# Mutations in a minibinder against a ricin B lectin domain

A site built largely from loops, with charged and hydrophobic side chains intermixed, requires a binder to cover nonpolar surface without leaving buried charges unpaired. Here the site belongs to a ricin B lectin domain-containing protein from Mucoromycota, and its partner is a 94-residue minibinder. All structures and binding effects come from computation, not measurement.

Target sequence: MHFHHEGYSGYFFIRSRQNGKVLDVEGGSSDAGVRICIWPKKDYDNDNQLWKFEEGFLVNKRSGLVIDIQSGELAPDRNICQYDRKWVQEANNQRWGYEDGFIYCRARPDLVLDIRGGDDSDGTEVIVYNKKYEDNYNQKWEVEKAE

Starting binder: DEIKYNEIREIPKFKMGVEVGEGNRVFIAVKPLKVSEESKEKLRKLYDKFEKLKDELGDIERIRPRPDLFQIIGKVDKEHLERILKIIEEILEE

The predicted pose of the binder on its target:
Amino acid sequence: MHFHHEGYSGYFFIRSRQNGKVLDVEGGSSDAGVRICIWPKKDYDNDNQLWKFEEGFLVNKRSGLVIDIQSGELAPDRNICQYDRKWVQEANNQRWGYEDGFIYCRARPDLVLDIRGGDDSDGTEVIVYNKKYEDNYNQKWEVEKAE
Amino acid sequence: DEIKYNEIREIPKFKMGVEVGEGNRVFIAVKPLKVSEESKEKLRKLYDKFEKLKDELGDIERIRPRPDLFQIIGKVDKEHLERILKIIEEILEE
Repeated sequence: MHFHHEGYSGYFFIRSRQNGKVLDVEGGSSDAGVRICIWPKKDYDNDNQLWKFEEGFLVNKRSGLVIDIQSGELAPDRNICQYDRKWVQEANNQRWGYEDGFIYCRARPDLVLDIRGGDDSDGTEVIVYNKKYEDNYNQKWEVEKAE
Repeated sequence: DEIKYNEIREIPKFKMGVEVGEGNRVFIAVKPLKVSEESKEKLRKLYDKFEKLKDELGDIERIRPRPDLFQIIGKVDKEHLERILKIIEEILEE
């Protein structure tokens, strides 16, 4: 299924079930192409860690840009970044679903958001990778509504 | 959550896309077929025009200009959408 299972239209954190860190646009940047990493949840000045789900896009509160598989190639081991939203027919690398803790690419559901190397360190890159069926906490996420 | 309507329009030297989703959410994007000084100037004119008009044209959340892209995102009823599209076409066809 998709993120919006309750009609919620507000912003949320996307928290790793492995370590509790959240998806974070590096440096709080509003620029297109900036990488997305994991970082400790911030209680203030945290718009770069807040997302909303619209028509399959995950939209960053600070920048208004969407989560994007860098280069557009739907393949494992690609970084994700924020980028300008595309028209739906060109947005295969920018549309996501949420199921069973996985955030998956709608055009290639076997590609899911993944903490590179399972590394718990602050600033570790988030990529897309082949969905794992075991030892997969680095691919499991929880949606946490913002207050 | 679903796109209810979309349309691509070809205007001389440009391509414009319009997508309407739930609750009158709209996504409008304009891309030049080839980036030139003329196309950059027209996209900048679009930005300047809509920055002045955005409070009159519904709930426009974002206007994003780039040398190769112009976008409007917001909640806009049918009458405002038609006005927005007409303004875009007039500027691009000048």

Each design mutates the parent sequence, meaning the best binder so far.

## Glu19Met

Binder Glu19, in strand 2, forms a salt bridge with target Arg85, touches Trp87 and Val88, and hydrogen-bonds to the Val88 backbone. With Glu19Met, predicted binding falls sharply. No reliable pose emerges, plausibly because methionine cannot replace the carboxylate's polar bonds.

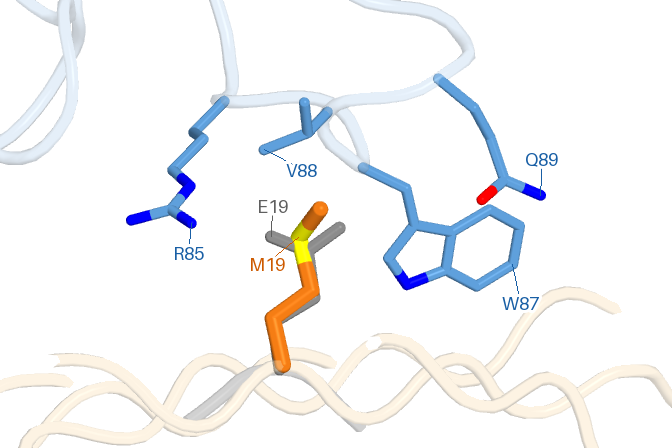
Glu19Met is overlaid on the parent's pose, with the old side chain gray, the new one orange, and target Arg85, Trp87, Val88 and Gln89 blue. Each close-up shows one of several predicted models, with close polar atoms joined by dashes; the text counts only contacts that most of the models share.

## Lys15Glu

Binder Lys15, in strand 2, lies against target Trp87. Lys15Glu greatly weakens predicted binding. The binder's placement becomes uncertain; glutamate may cover the indole ring poorly and repel nearby target Glu90.

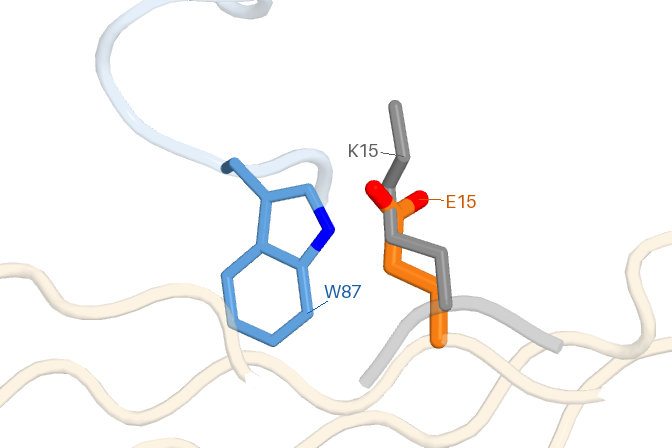
Lys15Glu is shown with target Trp87.

## Asp1Tyr + Gly21His + Arg25Tyr

Binder loop residue Asp1 grazes target Phe53, Glu54 and Glu55, and Gly21 in binder strand 2 grazes target Glu55. Binder Arg25, in strand 3, pairs with target Glu54 near Lys52. Together, the mutations are a large setback for predicted binding. No dependable complex results, and although a salt bridge is removed, no single mutation can be blamed.

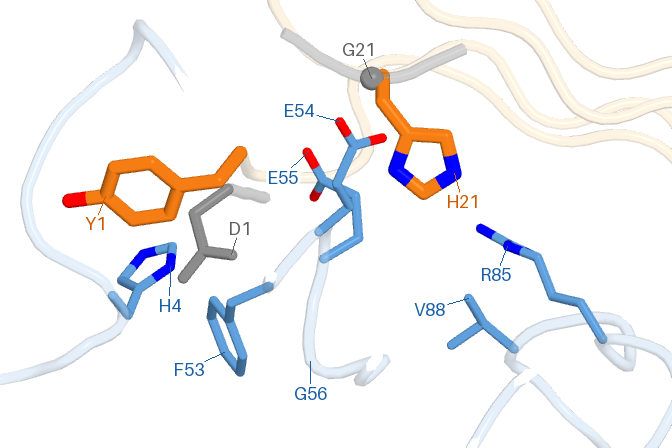
Asp1Tyr and Gly21His are shown with target His4, Phe53, Glu54, Glu55, Gly56, Arg85 and Val88.

## Glu19Asp

Binder Glu19 engages target Arg85, Trp87 and Val88. The binder with Glu19Asp is predicted to far outbind the parent sequence, and replaces it. Aspartate keeps these interactions, while binder Asn6 gains contact with target Val88 and Gln89, and binder Ile8 with Gln89. Binder Glu61 loses its salt bridge to target Lys52. The shorter acid may let strand 1 settle closer to the target loop.

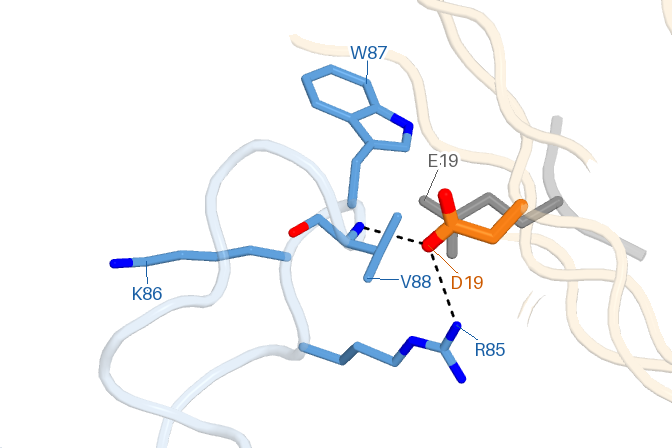
Glu19Asp is shown with target Arg85, Lys86, Trp87 and Val88.

## Glu2Leu

Binder Glu2, in the N-terminal loop, only brushes target Glu55. With Glu2Leu, computed binding drops steeply. Leucine finds no lasting partner, binder Asp1 leaves target Phe53, and binder Ile3 leaves target Glu55 and Val88, suggesting a displaced terminus.

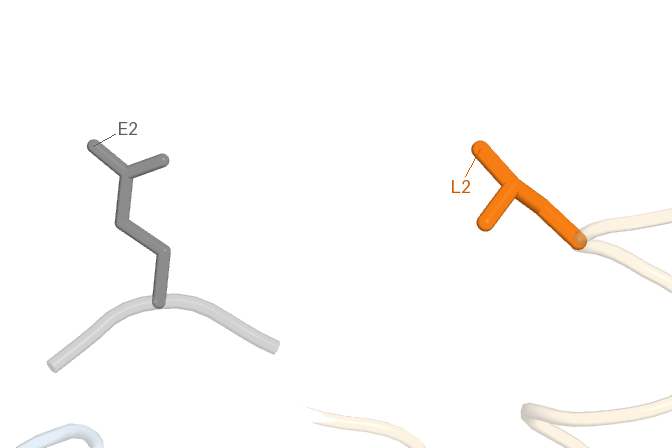
Glu2Leu is shown with the parent overlaid on the new pose and no target residue nearby.

## Ala29Arg

Binder Ala29, in strand 3, rests against target Trp87. Ala29Arg severely weakens predicted binding. No reliable pose is found, perhaps because arginine crowds the indole.

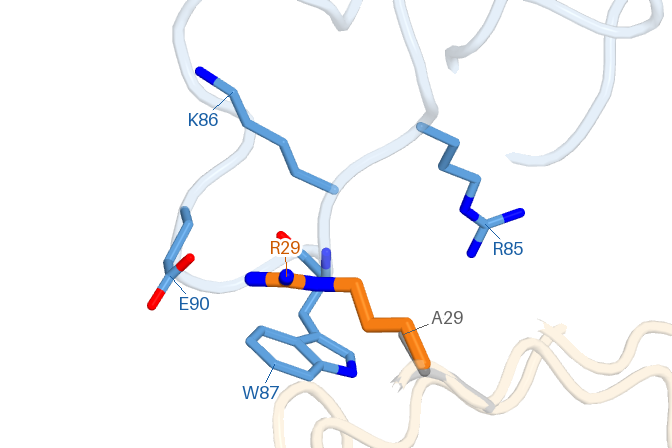
Ala29Arg is overlaid on the parent's pose beside target Arg85, Lys86, Trp87 and Glu90.

## Asp19Glu + Leu69Phe + Lys78Glu

Binder Asp19 engages target Arg85, Trp87 and Val88; binder Leu69, in strand 5, touches target Asp84; and Lys78, in binder helix 2, has no regular partner. The combination is a setback for predicted binding. The mutated positions keep their contacts, but the strand 1 contacts gained with Glu19Asp disappear. That reversal probably contributes, although the other mutations are not tested separately.

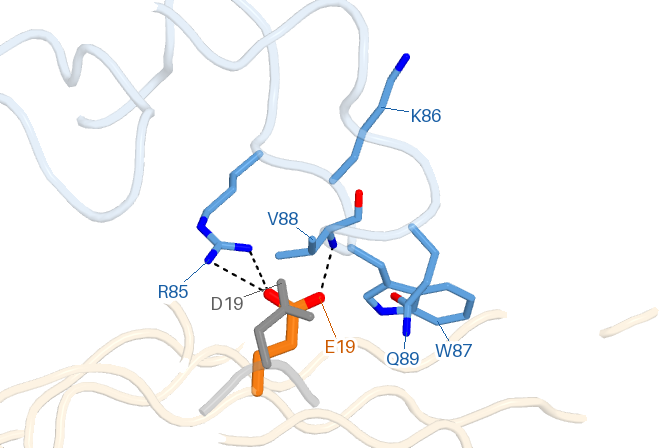
Asp19Glu is shown with target Arg85, Lys86, Trp87, Val88 and Gln89.

## Asp1Tyr

In the current parent sequence, Asp1 touches target Phe53 and Glu55 and pairs with target Arg106. The binder with Asp1Tyr is predicted to underperform it. Tyrosine makes no stable contact, binder Ile3 loses target Glu55 and Val88, and binder Asn6 also loses Val88. The salt bridge may tether the terminus.

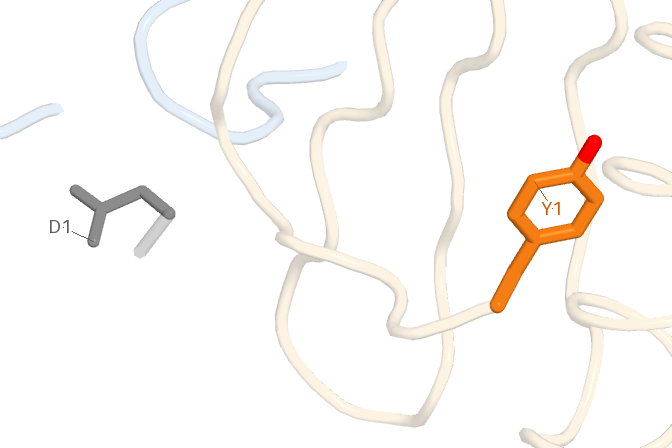
Asp1Tyr is shown with the parent overlaid on the new pose and no target residue nearby.

## Asn6Val

Binder Asn6, in strand 1, touches target Val88 and Gln89 and hydrogen-bonds to the latter. With Asn6Val, predicted binding stays about level, and the parent sequence stands. Valine retains only packing against Gln89, so the hydrogen bond appears dispensable.

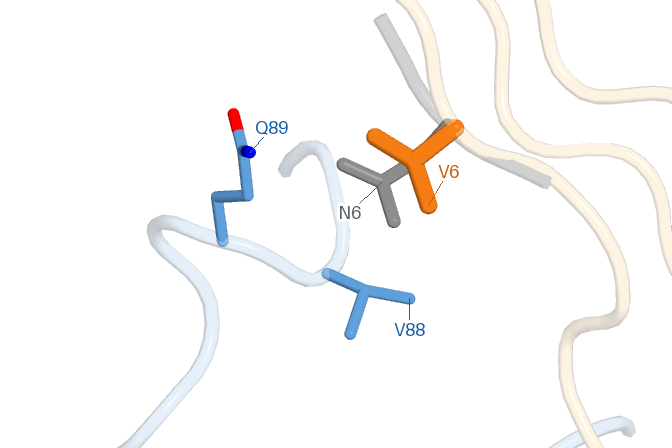
Asn6Val is shown with target Val88 and Gln89.

## Ile73Thr

Binder Ile73, in strand 5, makes no persistent target contact. Ile73Thr improves predicted binding and is carried forward. Threonine also lacks a partner. Elsewhere, binder Arg25 gains packing against target Glu54, binder Arg64 hydrogen-bonds to the target Ser63 backbone, and binder Arg62 releases target Gly64. These shifts do not clearly explain the gain.

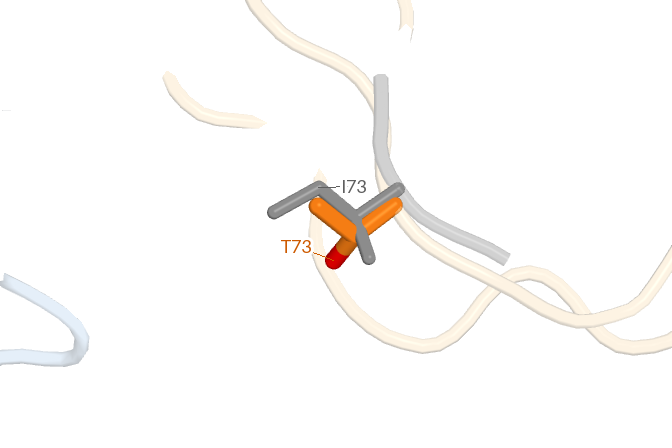
Ile73Thr is shown with no target residue close enough to draw.

## Ala29Arg on the Thr73 parent

Binder Ala29 still meets target Trp87. Introduced into this parent sequence, Ala29Arg is a major setback for computed binding. Arginine touches Trp87 and hydrogen-bonds to the target Arg85 backbone, while binder Gln71 loses its own bond to that backbone. The bulky side chain seems to displace an existing interaction.

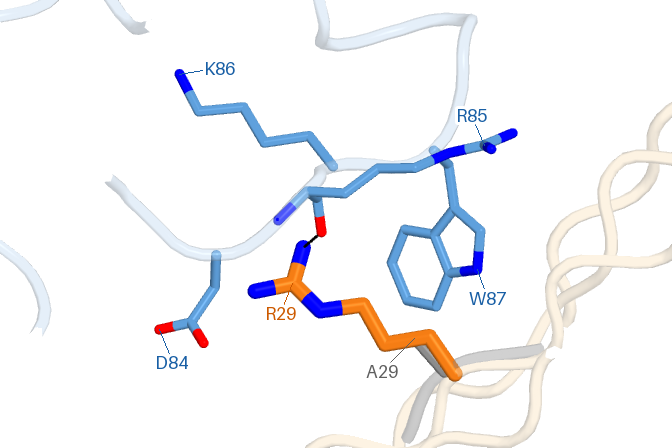
Ala29Arg is shown with target Asp84, Arg85, Lys86 and Trp87.

## Asn6Ser + Ala29Arg + Leu46Ile

Binder Asn6 contacts target Val88 and Gln89, binder Ala29 contacts target Trp87, and Leu46, in binder helix 1, has no lasting partner. This design falls far short of the parent sequence in predicted binding. Binder Ser6 hydrogen-bonds to Gln89 and Arg29 touches Trp87, but binder Lys31 loses Trp87 and binder Arg25 loses target Glu55. Ala29Arg is the likely cause, given its effect alone.

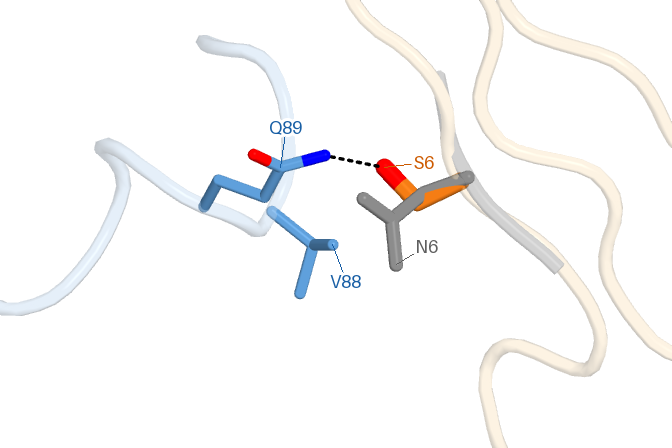
Asn6Ser is shown with target Val88 and Gln89.

## Ala29Leu

Binder Ala29 offers target Trp87 just a methyl group. With Ala29Leu, predicted binding goes down. Leucine touches Trp87 and forms a backbone hydrogen bond with it, but hydrogen bonds from binder Gly17 to Trp87 and binder Gln71 to target Arg85 vanish. As with arginine, size is the probable obstacle.

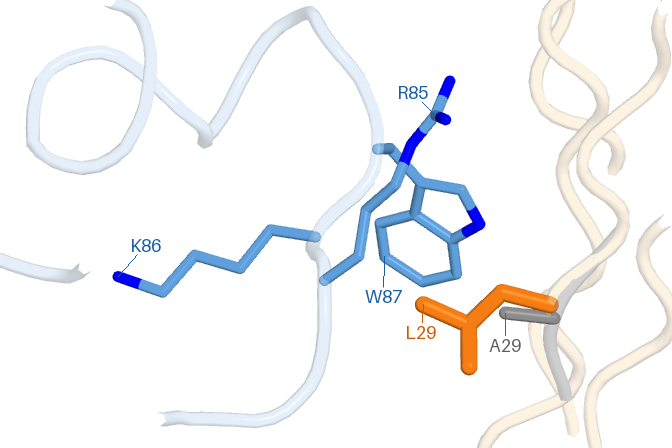
Ala29Leu is shown with target Arg85, Lys86 and Trp87.

## Arg66Tyr

Binder Arg66, in strand 4, forms a salt bridge with target Asp84. Arg66Tyr weakens modelled binding. Tyrosine lies against Asp84 and hydrogen-bonds to it, apparently an incomplete substitute for charge pairing.

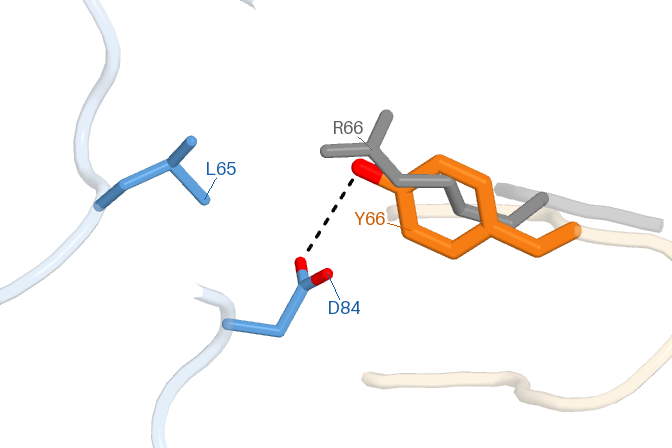
Arg66Tyr is shown with target Leu65 and Asp84.

## Lys15Gly

Binder Lys15 lines target Trp87 and, in this parent sequence, pairs with target Glu90. Lys15Gly is a large setback for predicted binding. Glycine scarcely reaches Trp87. Losing both the aliphatic chain and the charge probably matters, and glycine may also loosen the strand.

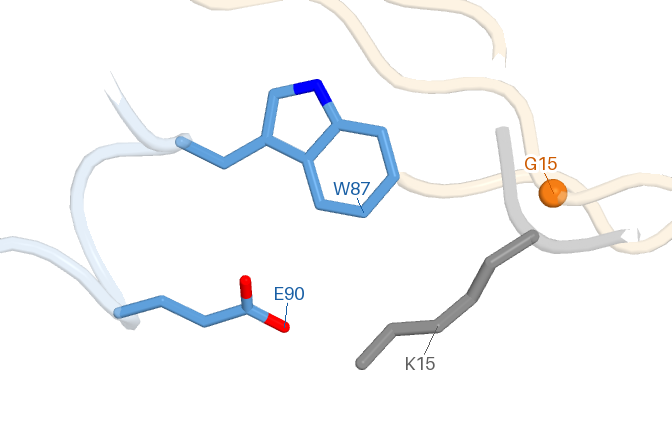
Lys15Gly is shown with target Trp87 and Glu90.

## Arg66Glu

This mutation reverses the charge that binder Arg66 presents to target Asp84. The design is expected to bind less well than the parent sequence. Glutamate holds no target contact, and the hydrogen bond to the target Ser63 backbone passes from binder Arg64 to Arg62. Both replacements at position 66 suggest a preference for positive charge.

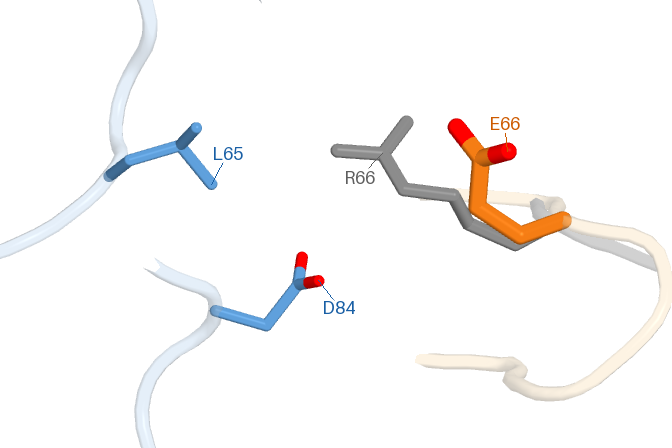
Arg66Glu is shown with target Leu65 and Asp84.

## Asn6Ser + Gly23Glu + Lys31Val

Binder Asn6 contacts target Val88 and Gln89, binder loop residue Gly23 has no stable partner, and Lys31, in binder strand 3, touches target Trp87. With these mutations, predicted binding goes up, and all three are kept. Binder Ser6 loses Val88 but adds a backbone hydrogen bond to its Gln89 contacts, Val31 still meets Trp87, and Glu23 remains unengaged. Binder Asp1 regains its salt bridge to target Arg106, and binder Ile8 reaches target Glu90. A closer fit of serine or valine's preference for strands could contribute, but the effects cannot be separated.

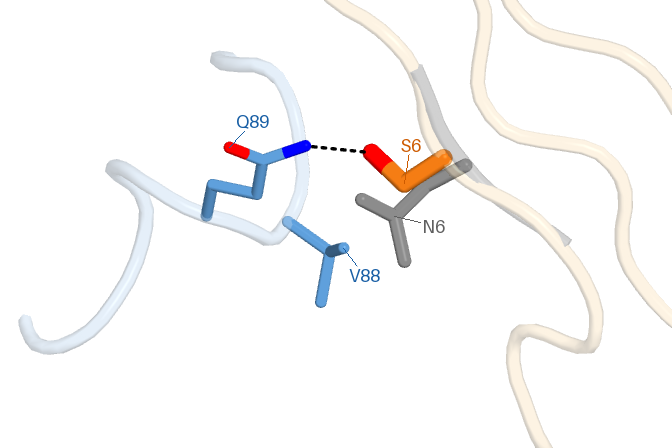
Asn6Ser is shown with target Val88 and Gln89.

## Asn6Ser + Glu19Asp + Gly23Glu + Lys31Val + Ile73Thr

These accumulated mutations define the best design overall, which has a confidently modelled interface and is predicted to bind far better than the starting binder.

Final sequence: DEIKYSEIREIPKFKMGVDVGEENRVFIAVVPLKVSEESKEKLRKLYDKFEKLKDELGDIERIRPRPDLFQITGKVDKEHLERILKIIEEILEE

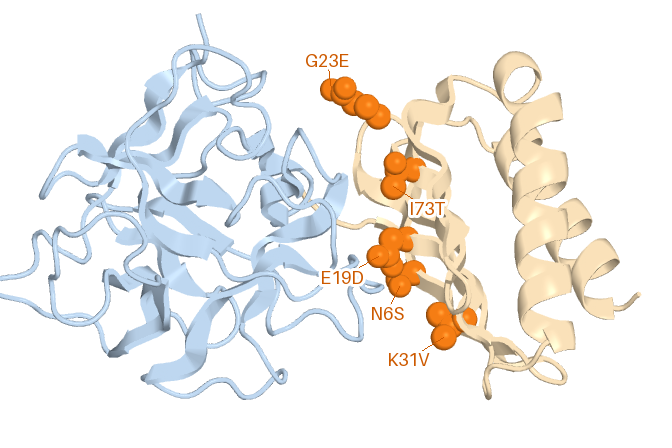
The whole complex shows the target in pale blue, the binder in pale orange, and side chains changed from the start as orange spheres.

## What the predictions favor

The predictions favor a binder sheet fitted around the target loop from Asp84 to Glu90, with Trp87 at its center. Binder Ile8, Phe27, Val31 and the chain of Lys15 supply nonpolar surface for the tryptophan, while small Ala29 appears to leave room for hydrogen bonds from binder Gly17 and Gln71.

Complementary charges surround this core. The preferred binder residues are a short acid at 19 facing target Arg85, lysine at 15 facing Glu90, arginine at 66 facing Asp84, and aspartate at 1 facing Arg106. Binder position 6 is more tolerant, and threonine is favored at 73 without a direct contact.

The changes to avoid in the binder are added bulk at 29, removal or reversal of those paired charges, and hydrophobic or aromatic replacement of the N-terminal acids, even one that hardly contacts the target.